A nanobody against mouse transcriptional adaptor 2-like

The target, transcriptional adaptor 2-like from Mus musculus: GSSGSSGIDSGLSPSVLMASNSGRRSAPPLNLTGLPGTEKLNEKEKELCQVVRLVPGAYLEYKSALLNECHKQGGLRLAQARALIKIDVNKTRKIYDFLIREGYITKA

The starting nanobody, numbered sequentially along the chain rather than by an antibody scheme: QVQLVESGGGLVQAGGSLRLSCAASGFTSSIDYMAWYRQAPGKEREWVAAITSYRGTTKYADSVKGRFTISRDNAKNTVYLQMNSLKPEDTAVYYCYVLSSGKYWGQGTQVTVSA

Computed backbone of the complex, before any changes:
Amino acid sequence: GSSGSSGIDSGLSPSVLMASNSGRRSAPPLNLTGLPGTEKLNEKEKELCQVVRLVPGAYLEYKSALLNECHKQGGLRLAQARALIKIDVNKTRKIYDFLIREGYITKA
Amino acid sequence: QVQLVESGGGLVQAGGSLRLSCAASGFTSSIDYMAWYRQAPGKEREWVAAITSYRGTTKYADSVKGRFTISRDNAKNTVYLQMNSLKPEDTAVYYCYVLSSGKYWGQGTQVTVSA
């Protein structure tokens, strides 16, 4: 590719991405090596699991639940996603936003 | 290329049974979700049953629960819909749906249930 990746990768570190909120403790990306379910993730899903610190198997179960409900009713609201996958609300929002962005589910 | 081939539709008496098949081929990405939808004349396409790739979790519309069974043969990338105790209200074109790197629909197979 283009060496025009100029400026986009100018000094931002993984820790900046992980510590995006000033009131939160920084955590390193989850190491997926050897974790069951990793082989079933595409590259963007691996990045999600690493950054959000989701065990791949658990992520896959959450993805399945949201896919089913979304397709059953023709869309999915964040509140419904939260009711279905009862984990940290910020992690739920990140999974939901990712699945919308990547075309797996649609907003209601 | 990507193909979804439905089969098994037909004409059947009320109370009878049919088994629909959907053979999926040509997918280069993992298949995340497979489902059956149906559309009766003059009505919107409605979700009927689904099965996920991870752990094979199944879900059903209330109108078919207890009568229809979705299953999957992972080796053949084929999803089945066993339809028992069929009613005239089940008359519709049944469509296979696959979610992978995109959304894919079959051409549909007609199921007609006579009174």

All structures and binding outcomes described here were computed, and none was measured.

Design 1. Once R55F and Y97D were introduced, the predicted interaction weakened sharply relative to the incumbent, which was the starting nanobody. Binder R55, in CDR2, had formed a salt bridge with target E61, while Y97, in CDR3, had packed against target H71 and hydrogen-bonded to it. Phenylalanine has no charge to offer a glutamate, and aspartate has no ring to lay against a histidine. The variant could not be placed reliably, and either swap may have been responsible.

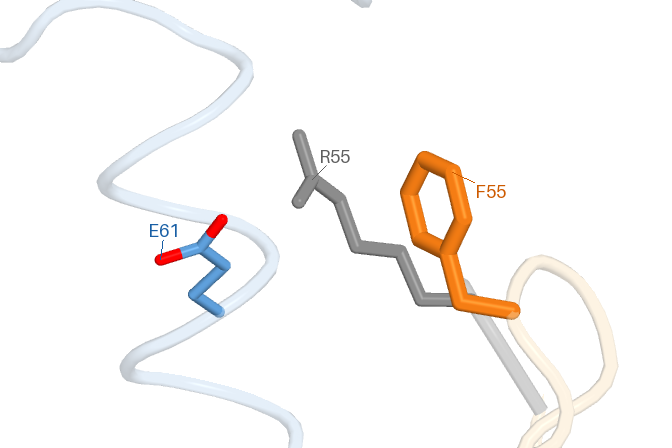
R55F near target E61, with the variant laid onto the earlier pose, the old side chain gray, the new one orange and target residues blue. Throughout, dashed lines are the polar contacts of just the one model drawn; only those that persist from model to model count as bonds in the text.

Design 2. Carrying L99Q, the binder was predicted to hold the target far more weakly than the incumbent did. The CDR3 leucine had rested on target L67 and Y104. Glutamine lost L67 but kept Y104, and hydrogen-bonded to its backbone and to target H71. Binder Y37 and K103 gained hydrogen bonds to target H71 and the G103 backbone, respectively, while binder D32 stopped packing on Y104. The added polar contacts apparently did not pay for putting an amide on a hydrophobic patch.

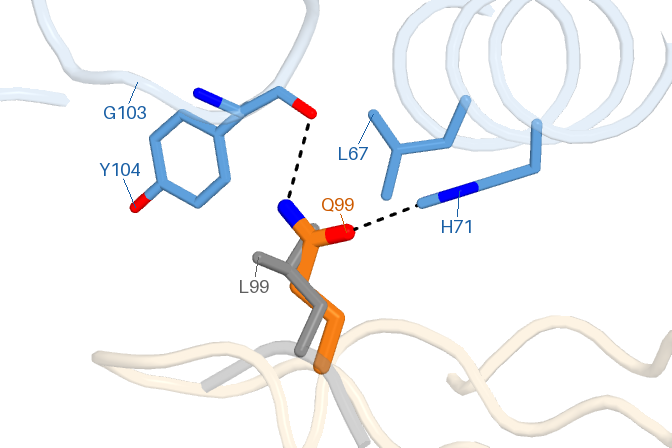
L99Q with target L67, H71, G103 and Y104.

Design 3. The swap L99I was flagged for a large predicted loss of affinity. Isoleucine still lay against target Y104, and binder K103 again bonded to the target's G103 backbone, but the contact with L67 was gone. Since isoleucine is as large and as greasy as leucine, with its branch nearer the backbone, shape probably mattered here as well as hydrophobicity.

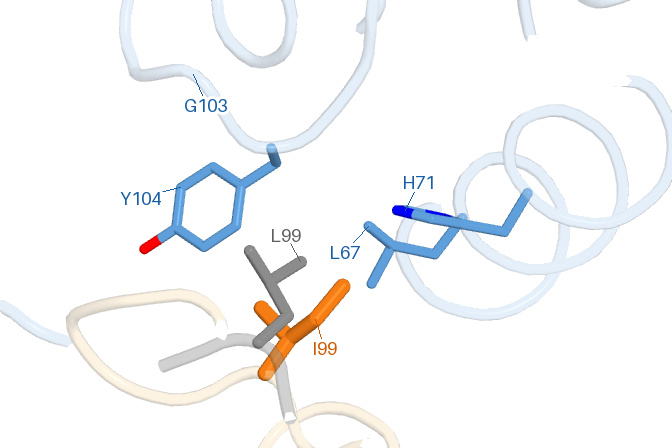
L99I with target L67, H71, G103 and Y104.

Design 4. According to the prediction, the variant with Y33F and S100D bound much worse than the incumbent. Binder Y33, in CDR1, had covered target L67, N68 and H71, whereas S100, in CDR3, only grazed target Y104. One swap removed a hydroxyl and the other brought a negative charge to the edge of the interface. With no dependable pose to inspect, their effects could not be separated.

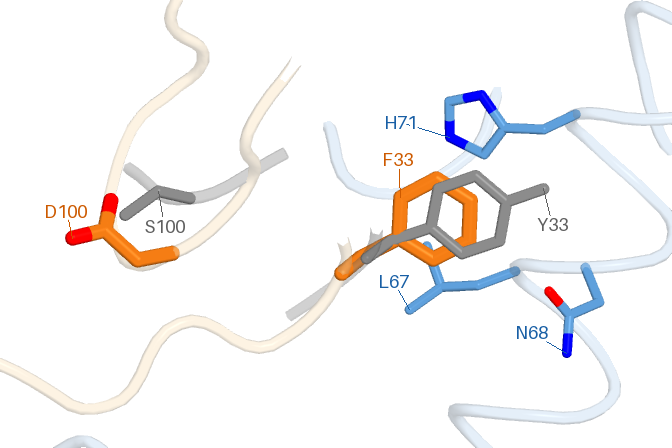
Y33F and S100D, with target L67, N68 and H71.

Design 5. For modelled binding, Y97Q was severely detrimental. Glutamine can make hydrogen bonds, but it lacks the reach and flat aromatic face that the binder's tyrosine had presented to target H71, and no convincing complex emerged. Made alone, this swap showed that the starting design depended on Y97, probably for packing and hydrogen bonding together.

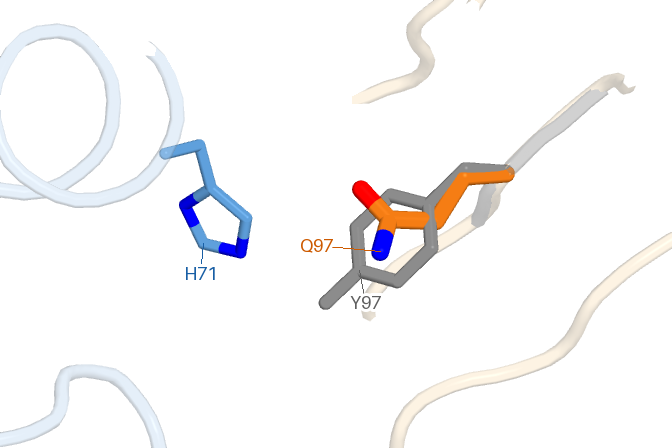
Y97Q near target H71, with the variant laid onto the earlier pose.

Design 6. With Y33N and L99G introduced, the computed interaction fell away steeply and the binder found no settled position. Binder Y33 and L99 had both packed on target L67, the former also reaching N68 and H71 and the latter Y104. A short amide and a glycine would leave much of that surface uncovered, although the pair did not reveal which loss cost more.

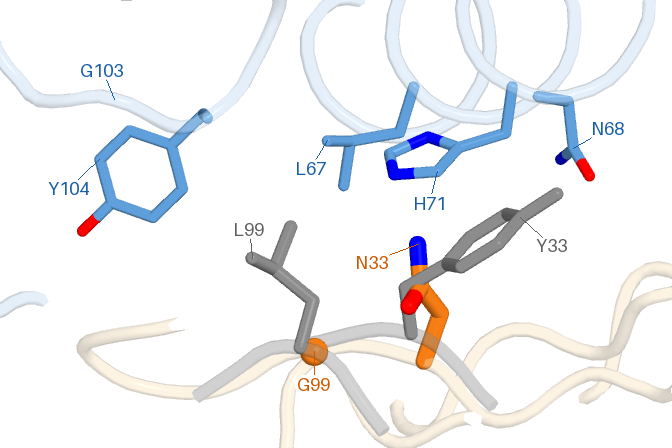
Y33N and L99G laid onto the earlier pose, with target L67, N68, H71, G103 and Y104.

Design 7. Carrying D32L and Y97N, the binder had a far weaker predicted interaction than the incumbent, and its pose was uncertain. D32, in CDR1, had formed a salt bridge with target K63 and packed on K63 and Y104, though it lay close to the like-charged target E45. Leucine would remove both the attraction and the repulsion. Asparagine, meanwhile, took away the ring facing target H71, so the result said little about D32 itself.

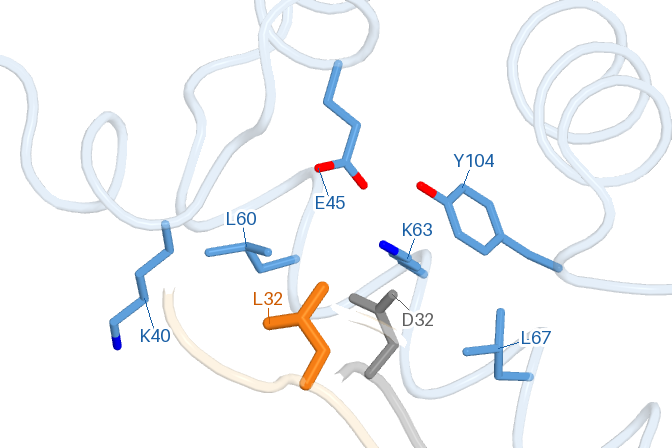
D32L with target K40, E45, L60, K63, L67 and Y104.

Design 8. The prediction flagged Y54N as a major loss of affinity. This CDR2 tyrosine had spread across target K40, G57, L60 and E61. A broad ring suits such a surface, built partly from a leucine and the aliphatic stems of charged residues, and asparagine was presumably too small and polar to fill it. No trustworthy pose remained.

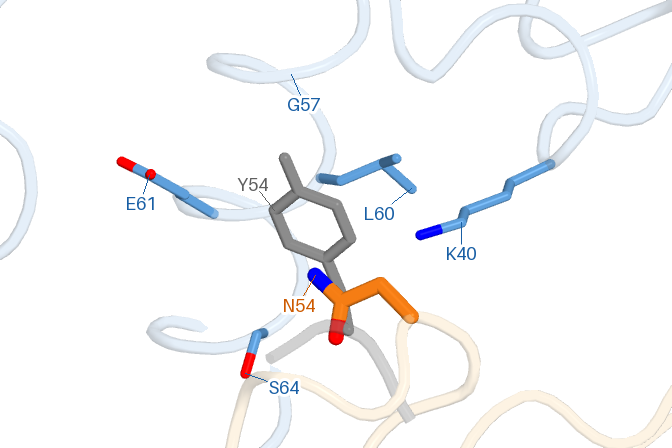
Y54N with target K40, G57, L60, E61 and S64.

Design 9. By the prediction, the Y33V variant bound far less well than the incumbent and could not be positioned with any certainty. Valine kept the binder's position 33 hydrophobic, but it is short and branches close to the backbone. It probably could not span the stretch of target helix from L67 to H71 that tyrosine had covered.

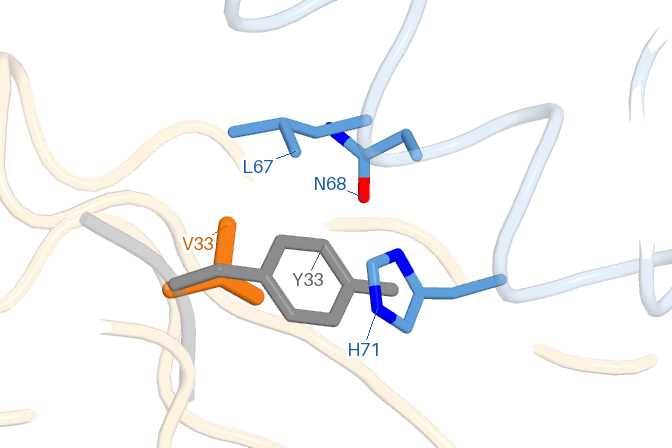
Y33V laid onto the earlier pose, with target L67, N68 and H71.

Design 10. For predicted binding, Y33L together with G56D was beneficial, and this design became the incumbent. Binder L33 kept the packing on target L67 and H71 but gave up N68, while D56, in CDR2, made no lasting contact with the target. Elsewhere in CDR2, T52 gained a hydrogen bond to target S64, the T57 backbone one to N68, and K59 a salt bridge to E69. Leucine, longer than valine and slimmer than tyrosine, may have let the loop settle closer, but D56 could also have shaped it, and neither swap was tried alone.

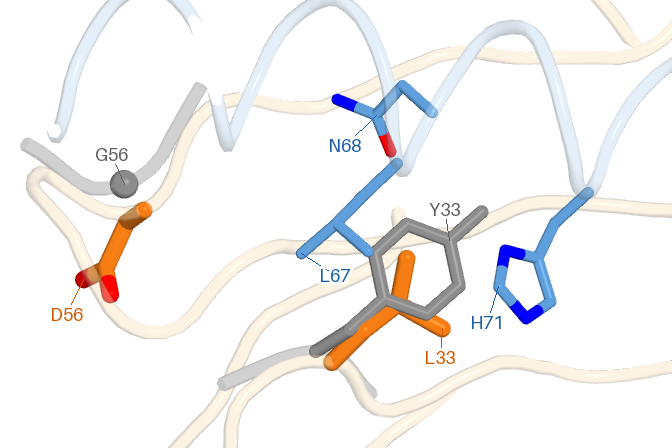
Y33L and G56D, with target L67, N68 and H71.

Design 11. Once R55E was introduced into the new incumbent, the modelled interaction weakened. Binder R55 had by then been only brushing target E61. The glutamate made no persistent contact, and neighbouring Y54 lost its packing on target K40. A negative charge near E61, and next to the binder's own D56, may have nudged this end of the loop away.

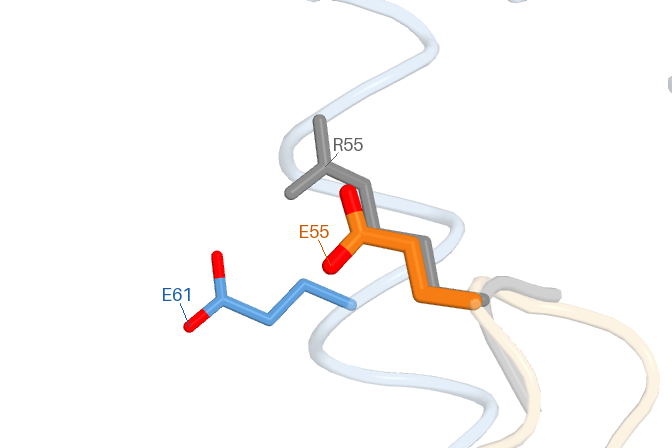
R55E with target E61.

Design 12. Carrying T52V, the binder was expected to engage the target much more weakly than the incumbent. Valine has nearly the shape of threonine and kept its packing on target S64 and L67, but it could not make the hydrogen bond to S64. A methyl in place of the hydroxyl presumably suited this polar spot poorly.

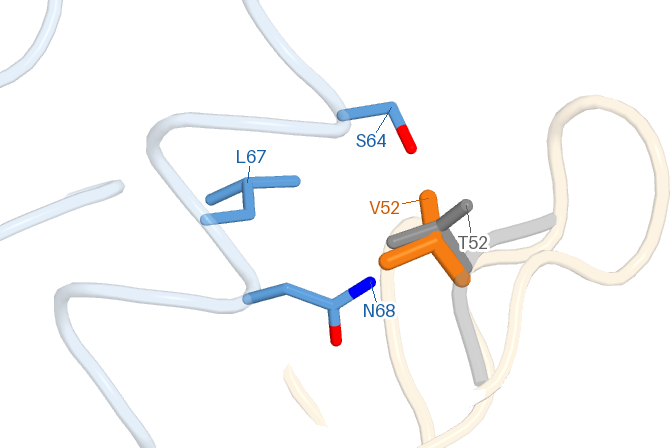
T52V with target S64, L67 and N68.

Design 13. The CDR2 pair I51L and K59R drew a flag for a steep drop in predicted affinity. Binder I51 had made glancing contact with target N68, which leucine did not sustain. K59 had packed along target N68, E69 and K72, pairing with E69 despite the like charge of K72 nearby. Arginine retained the salt bridge and the N68 contact but lost the other packing, and the T57 backbone bond to N68 also disappeared. Either swap could have shifted the loop, and conserving charge was not enough.

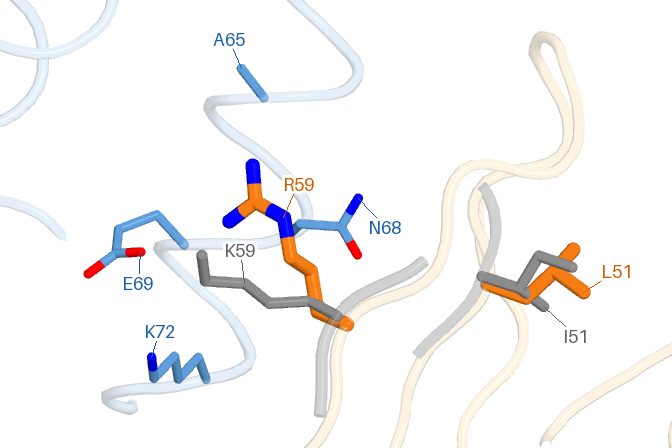
K59R and I51L, with target A65, N68, E69 and K72.

Design 14. According to the prediction, the L99T variant bound much worse than the incumbent, with no well-defined pose. Binder L99 now packed only on target Y104, so its earlier contact with L67 could not be the whole explanation of its importance. Threonine is shorter, partly polar and branched like isoleucine, and probably fitted the tyrosine ring poorly.

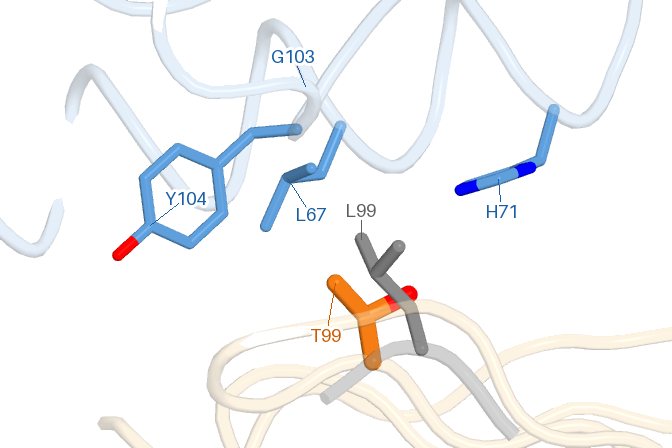
L99T with target L67, H71, G103 and Y104.

Design 15. For computed binding, A50T with Y97R was strongly detrimental, and the placement became unreliable. Binder A50, in CDR2, had only just reached target N68, and threonine added bulk there. Arginine exchanged the ring that packed and hydrogen-bonded on target H71 for a flexible, charged chain. That fitted the other results at position 97, though A50T may have contributed.

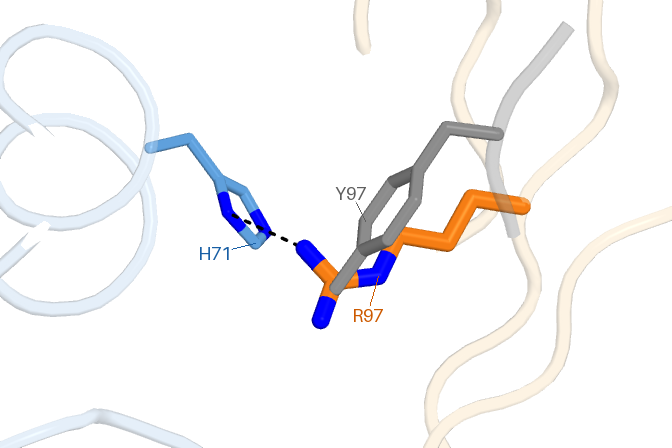
Y97R with target H71.

Design 16. Once T57Y was introduced, the predicted interaction strengthened, and the design took over as incumbent. Binder T57, in CDR2, had engaged the target through a backbone hydrogen bond to N68. Tyrosine preserved that bond, packed on target E61 and S64, and hydrogen-bonded to E61, probably gaining by reaching further along the helix. Binder T52 lost its hydrogen bond to S64, so that bond was dispensable in this setting and may not fully explain the T52V result.

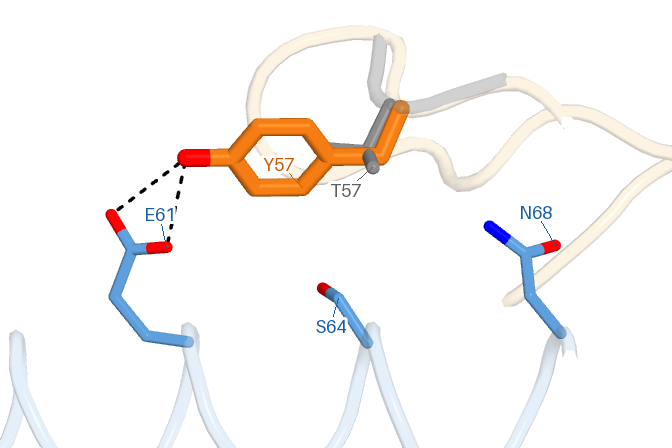
T57Y with target E61, S64 and N68.

Design 17. Carrying T52N, the binder formed a far weaker predicted interaction than the incumbent and had no credible pose. Binder T52 had still been packing on target S64. Asparagine is polar too, but longer and differently branched. Taken with valine, this suggested a need for both threonine's compact shape and its hydroxyl, although the contacts alone did not establish why.

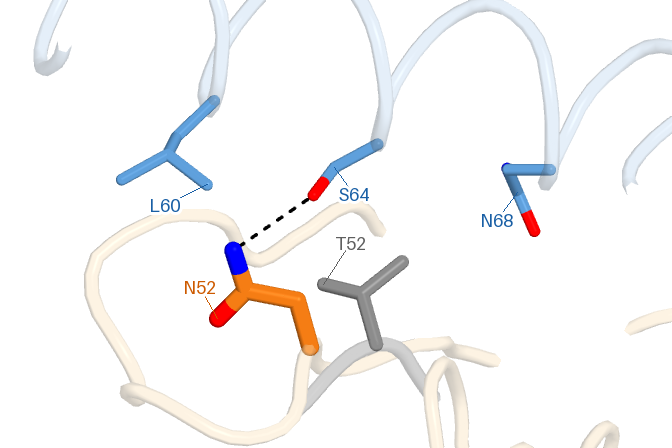
T52N with target L60, S64 and N68.

The best design overall was design 16, which carried Y33L, G56D and T57Y and was predicted to bind far better than the starting nanobody, with a confidently modelled interface.

Its sequence: QVQLVESGGGLVQAGGSLRLSCAASGFTSSIDLMAWYRQAPGKEREWVAAITSYRDYTKYADSVKGRFTISRDNAKNTVYLQMNSLKPEDTAVYYCYVLSSGKYWGQGTQVTVSA

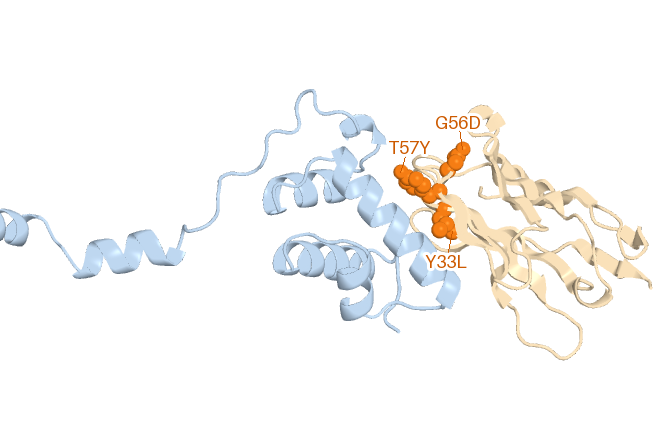
The final complex, with the target pale blue, the binder pale orange and the side chains that differ from the start as orange spheres.

The predictions favored a binder that covered the target's helical face from L60 to K72 and reached the loop residue Y104. Tyrosines carried much of the interface: binder Y54 on target K40, L60 and E61, Y57 on E61, S64 and N68, and Y97 on H71. Framework W47, never varied, lay on target H71 and K72. Leucine was favored at binder position 99, against target Y104, and at position 33, against L67 and H71, the latter tested only alongside D56. Position 52 preferred threonine beside target S64.

Complementary charges completed the modelled interface, with binder D32 paired to target K63, R55 to E61 and K59 to E69, although only position 55 was tested alone. The predictions argued against an acid at 55, against replacing the rings at 54 and 97 with polar side chains, and against valine at 33. They also discouraged trusting a swap because it looked conservative, since both L99I and T52V were costly, or trading the leucine at 99 for extra hydrogen bonds.